User: How can a nanobody grip a site that mixes an exposed strand, hydrophobic patches and an acidic helix face? The target is the bacterial UPF0145 protein DCL42_08745, and both chains are numbered sequentially, without antibody numbering.

Target: MLITTTTSIDGRKVVEYKGIVTTQVFMGVNLFKDIFSGFRDIVGGRSKAMETEFNKAKELLLRELGDEAVNLRANAIIGLKIDFEDVGKVSGNAFMLLGTGTGVIIE

Starting nanobody: QVQLVETGGGLVQPGGSLRLSCTASGFTFKTGARTWYRQAPGKQRELVAVIYGSGRTKNYTDSVRGRFTISRDNTKNMVYLQMNSLKPEDTAVYYCNVGSPSSWGQGTQVTVSS

Model: It has to cover nonpolar surface while giving buried polar groups a partner. At the start, binder CDR1 lies along the target's T22–F26 strand, CDR2 reaches the helix bearing L60, E64 and D67, and CDR3 meets target V90. All structures and outcomes here are computed, and none is measured.

User: What does A33T+Y52F do to the binder?

Model: This candidate is expected to be a weaker binder, with no reliable pose. A33 in CDR1 rests against target Q24. Y52 in CDR2 touches target Q24, V25, L60 and E64 and hydrogen-bonds to the F26 backbone. Threonine adds bulk and phenylalanine removes a hydroxyl, so either could be responsible.

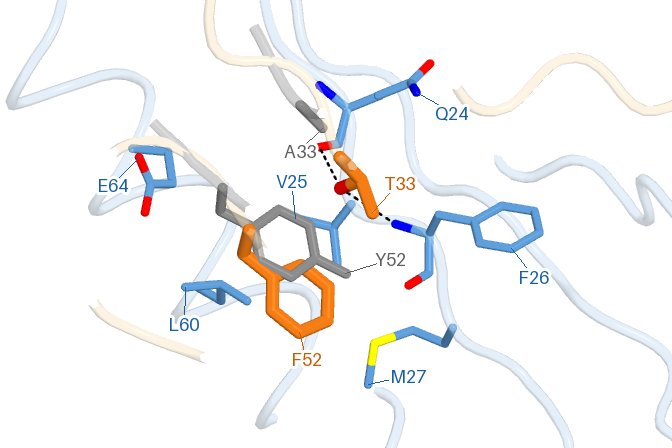
Y52F+A33T near target Q24, F26, L60 and E64, with old side chains gray, new ones orange and target residues blue. Dashes in these pictures mark polar contacts in a single prediction; the text goes by what most predictions agree on, which may be fewer bonds.

User: And A33S alone?

Model: A weaker binder is expected, and its placement is uncertain. Serine adds only a hydroxyl, so the spot against target Q24 may be tight or poorly suited to a polar group.

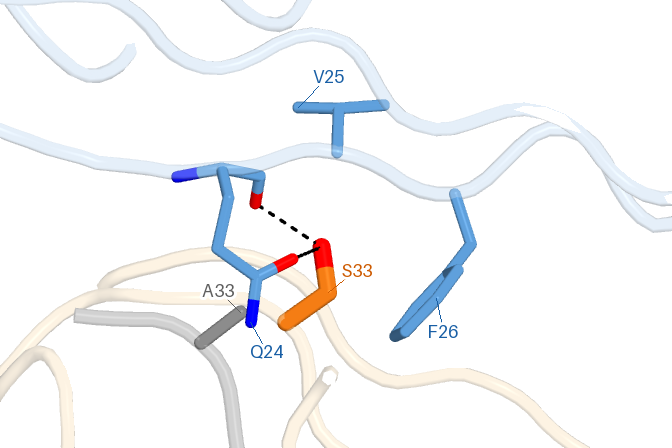
A33S beside target Q24, V25 and F26.

User: What about G53D in CDR2?

Model: The prediction is weaker binding, without a settled pose. The G53 backbone hydrogen-bonds to target E64, and aspartate would plausibly bring repelling charges together.

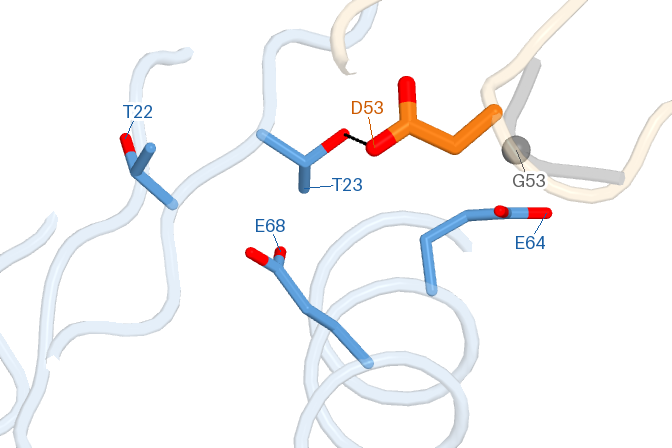
G53D with target T22, T23, E64 and E68.

User: How does T35H fare?

Model: It is expected to bind more weakly. T35 in CDR1 lies against the target's F26 ring, where histidine may be too large, though no dependable pose shows this.

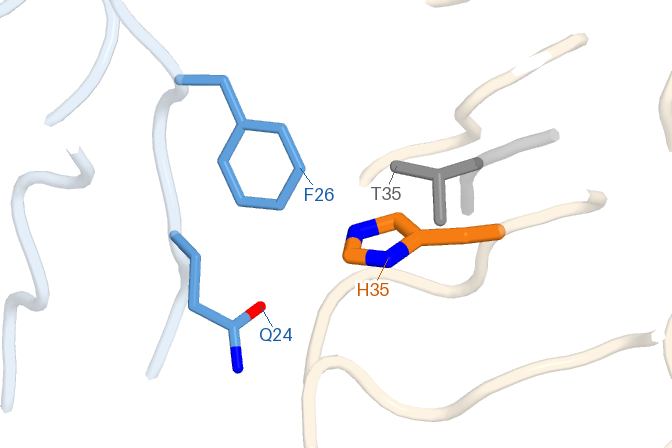
T35H beside target Q24 and F26.

User: And Y52F+G53L?

Model: The pair is expected to make a weaker binder, with no clear docking. Position 52 loses the group that bonds to the target's F26 backbone, while leucine replaces a flexible glycine beside target E64. Their effects cannot be separated.

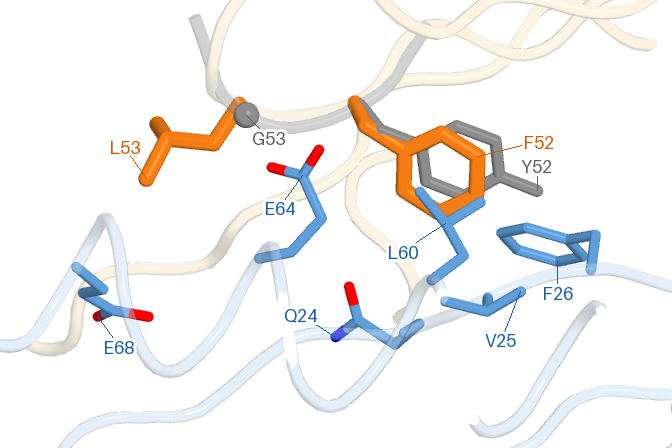
Y52F+G53L laid onto the earlier design's pose, near target F26, L60, E64 and E68.

User: What happens with T35S+S54T?

Model: Predicted binding weakens, and the pose is unresolved. Serine removes a methyl from a residue touching target F26, and threonine adds one in CDR2, where S54 only grazes target E64. Either could matter.

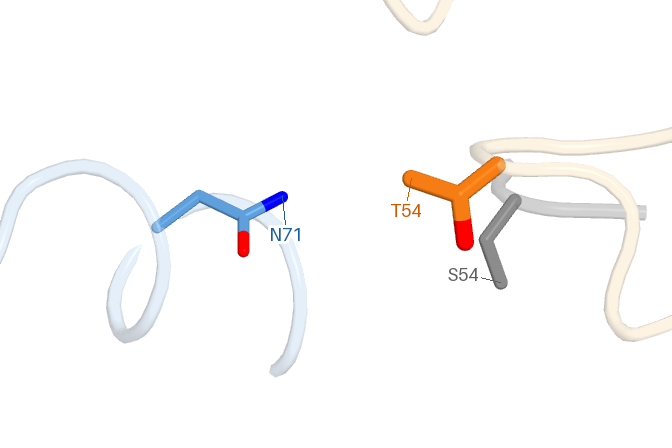
S54T with target N71.

User: What about S100H in CDR3?

Model: This is expected to be a stronger binder and becomes the working design. S100 has no consistent target contact, whereas histidine hydrogen-bonds to target E85 and rests on M96. Its polar ring seems to suit an acid and a hydrophobic side chain lying together.

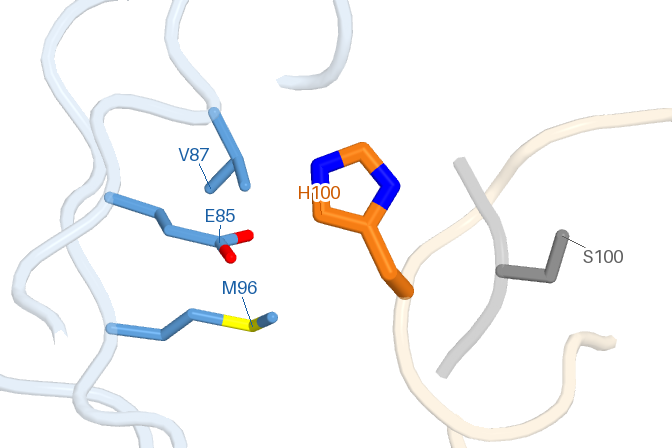
S100H with target E85, V87 and M96.

User: And T57Y+H100G on that design?

Model: A weaker binder is expected, with no trustworthy pose. Glycine removes the ring that meets target E85 and M96, while tyrosine may crowd the spot where CDR2's T57 touches target L60.

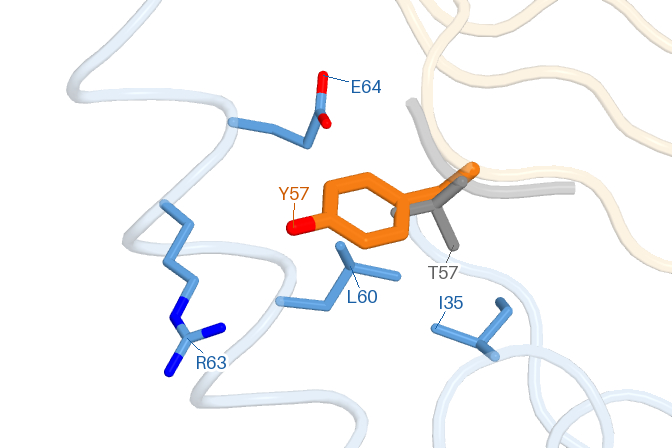
T57Y near target I35, L60, R63 and E64.

User: What does T31S+Y52H do?

Model: It is expected to bind more strongly, and both substitutions carry forward. In CDR1, T31 hydrogen-bonds to target E68. S31 keeps that bond, fits against E68, and adds bonds to the target's T22 backbone and, through its own backbone, to T23. H52 loses target Q24 but retains V25, L60, E64 and the F26 backbone bond. The added bonds may explain the gain, but neither substitution is isolated.

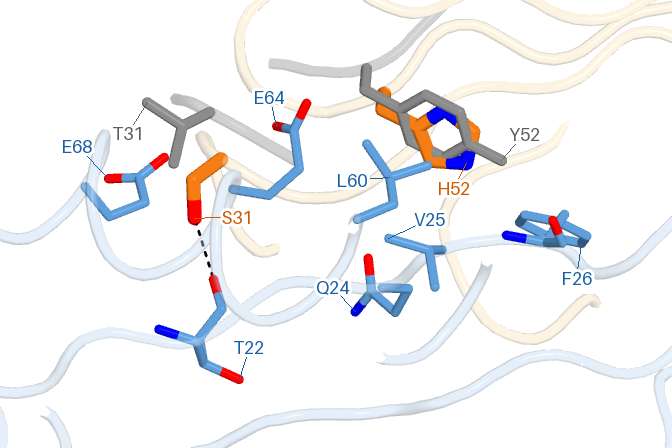
Y52H+T31S near target T22, F26, E64 and E68.

User: How about H52Y+G99F?

Model: This candidate is expected to be a weaker binder. Tyrosine makes the same contacts as histidine. G99 in CDR3 only brushes the target, while F99 lies against target Q24 and L98 and bonds to Q24 through its backbone. Elsewhere, binder A33 loses target F26 and binder P101 loses target V87, so the new ring may displace its neighbors.

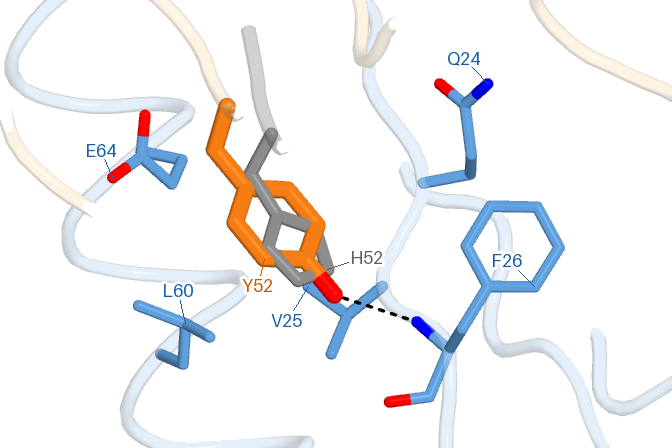
H52Y with target Q24, V25, F26, L60 and E64.

User: And H52Y+K58G?

Model: The expectation is a stronger binder, making this the working design. Y52 keeps histidine's contacts and regains target Q24. Position 58 in CDR2 has no lasting target contact as lysine or glycine. The pose shifts, rearranging framework contacts around target V90–G92. Glycine may let the loop settle differently, but the contacts do not establish the cause.

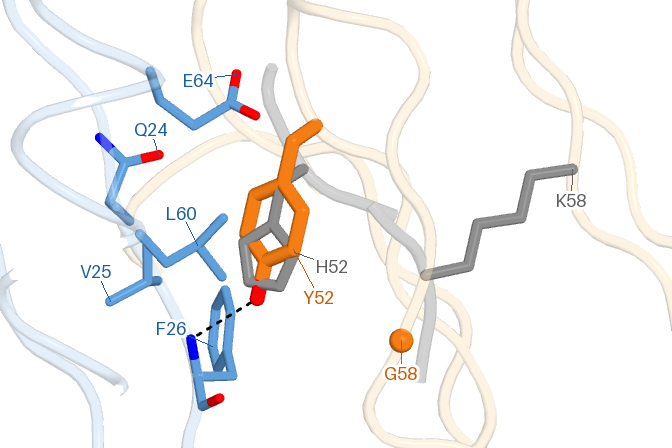
H52Y+K58G with target Q24, V25, F26, L60 and E64.

User: What about G32Y in CDR1?

Model: It is expected to be a stronger binder and is kept. Glycine hardly reaches target T23 and Q24, whereas tyrosine lies across T22 and Q24, and binder A33 regains target F26. The ring probably covers strand surface that was left exposed.

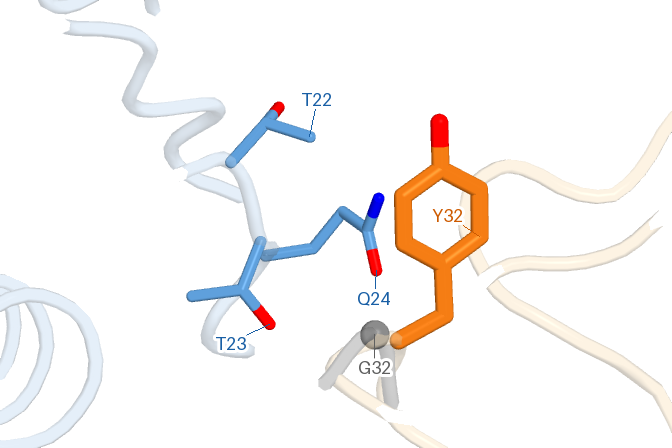
G32Y beside target T22, T23 and Q24.

User: And V50L in CDR2?

Model: Weaker binding is predicted. V50 touches target F26, but L50 meets target V70 and N71 in a different pose. The longer side chain may not fit the original arrangement around F26.

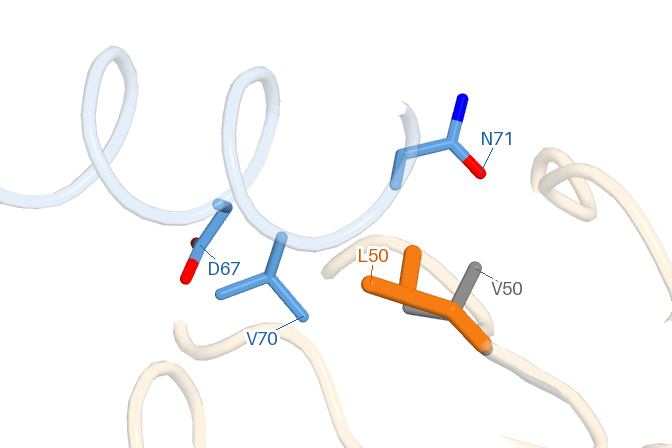
V50L near target D67, V70 and N71, with the old binder laid onto the new pose.

User: How does H100D fare?

Model: It is expected to be a much weaker binder. Histidine rests on target M96, while aspartate finds no stable contact, perhaps repelled by target E85. Binder A33 also loses target Q24 and F26, and framework Y60 loses its bond to the F26 backbone.

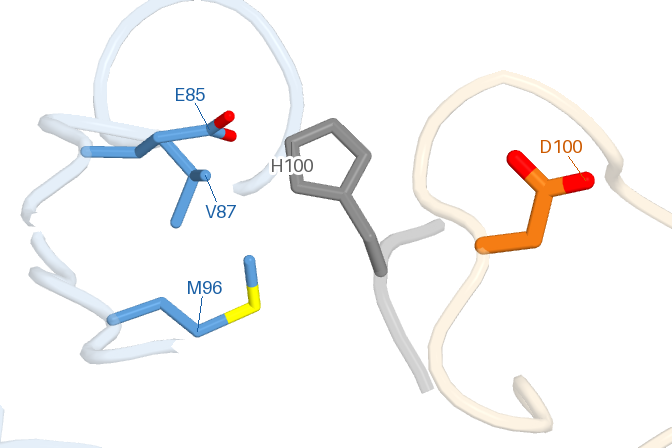
H100D with target E85, V87 and M96.

User: What happens with Y52R+G53T?

Model: Predicted binding falls sharply, and no convincing pose emerges. Arginine might seem suited to target E64, but it replaces a ring nestled against target V25 and L60. Threonine also adds a branch where G53 skims E64, so the cause is ambiguous.

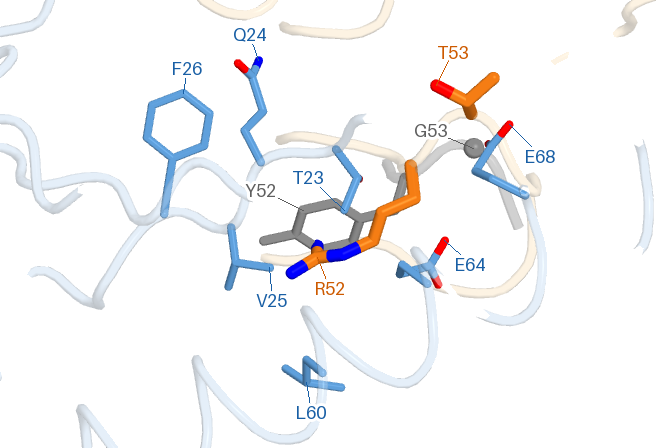
Y52R+G53T near target V25, F26, L60 and E64.

User: And Y52F by itself?

Model: A far weaker binder is expected, with no well-defined pose. Phenylalanine keeps the ring that meets target V25, L60 and E64 but cannot hydrogen-bond to the F26 backbone. Only the hydroxyl is removed, which suggests this bond is central, and histidine also makes it.

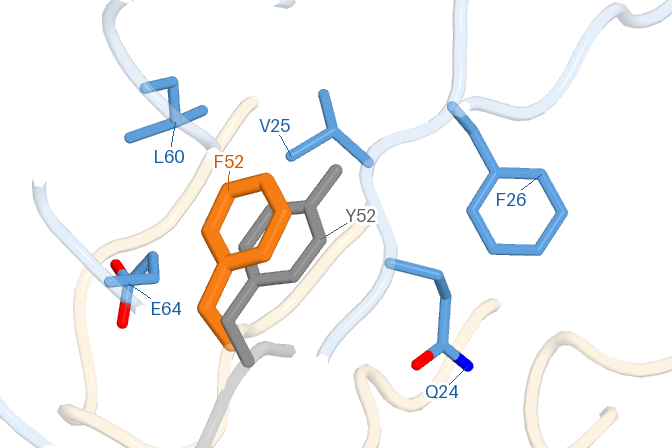
Y52F with target Q24, V25, F26, L60 and E64.

User: What about S31T+S54N?

Model: This pair is expected to bind much more weakly, and its docking is uncertain. S31 bonds to target T22, T23 and E68, and S54 now bonds to target E64 through both backbone and side chain. Both replacements are polar but larger, so either may upset the geometry.

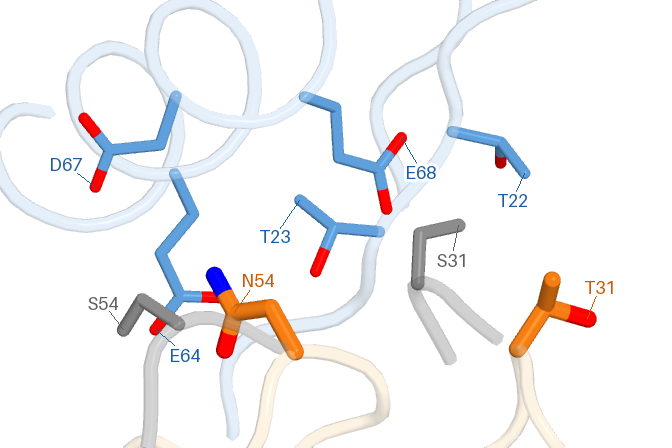
S31T+S54N near target T22, T23, E64, D67 and E68.

User: And A33L+S54I?

Model: The prediction is a much weaker binder that cannot be placed reliably. A33 touches target F26 and bonds to Q24 through its backbone, and leucine may crowd that approach. Isoleucine removes the hydroxyl that bonds to target E64. Neither effect is isolated.

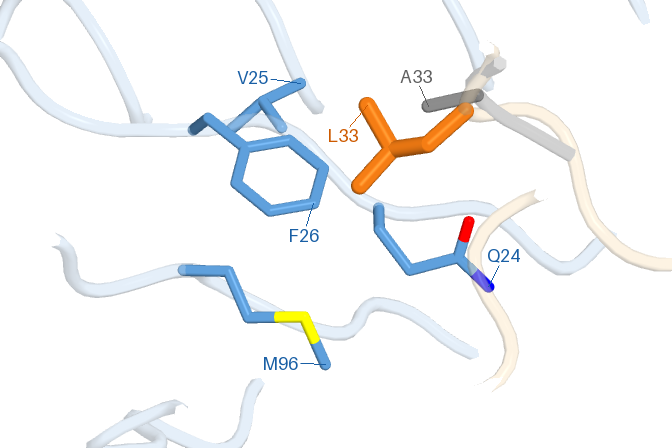
A33L laid onto the earlier design's pose, near target Q24, V25, F26 and M96.

User: Which design comes out best overall?

Model: The working design carrying T31S+G32Y+K58G+S100H, with Y52 restored. It is expected to be a far stronger binder than the start, and its interface is predicted with confidence.

Final nanobody: QVQLVETGGGLVQPGGSLRLSCTASGFTFKSYARTWYRQAPGKQRELVAVIYGSGRTGNYTDSVRGRFTISRDNTKNMVYLQMNSLKPEDTAVYYCNVGHPSSWGQGTQVTVSS

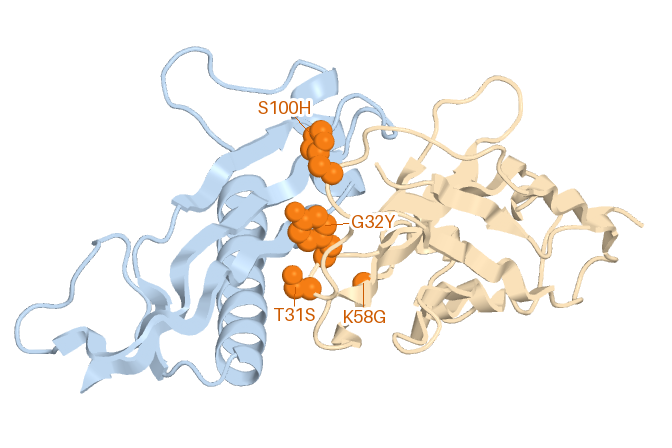
The whole final complex, with the target pale blue, the binder pale orange and side chains that differ from the start as orange spheres.

User: So what does this target want from a binder?

Model: The predictions favor close coverage of its T22–F26 strand. That means a small hydrogen-bonding serine at binder position 31, an aromatic ring at 32 and alanine at 33, with binder T35, L47, V50 and Y60 surrounding target F26. Position 52 needs a ring that can hydrogen-bond to the F26 backbone, as tyrosine and histidine do.

Along the target's helix, the favored design keeps G53, uses S54 to bond to target E64, and pairs R56 with target E64 and D67. Binder H100 covers target M96, while binder P101 and W104 cover target V90.

The predictions disfavor phenylalanine at 52, aspartate at 53 or 100 near the target's acids, and larger side chains at 33, 35 and 50. Added bulk is favored at 32 and 100, where a small residue leaves nearby target surface uncovered.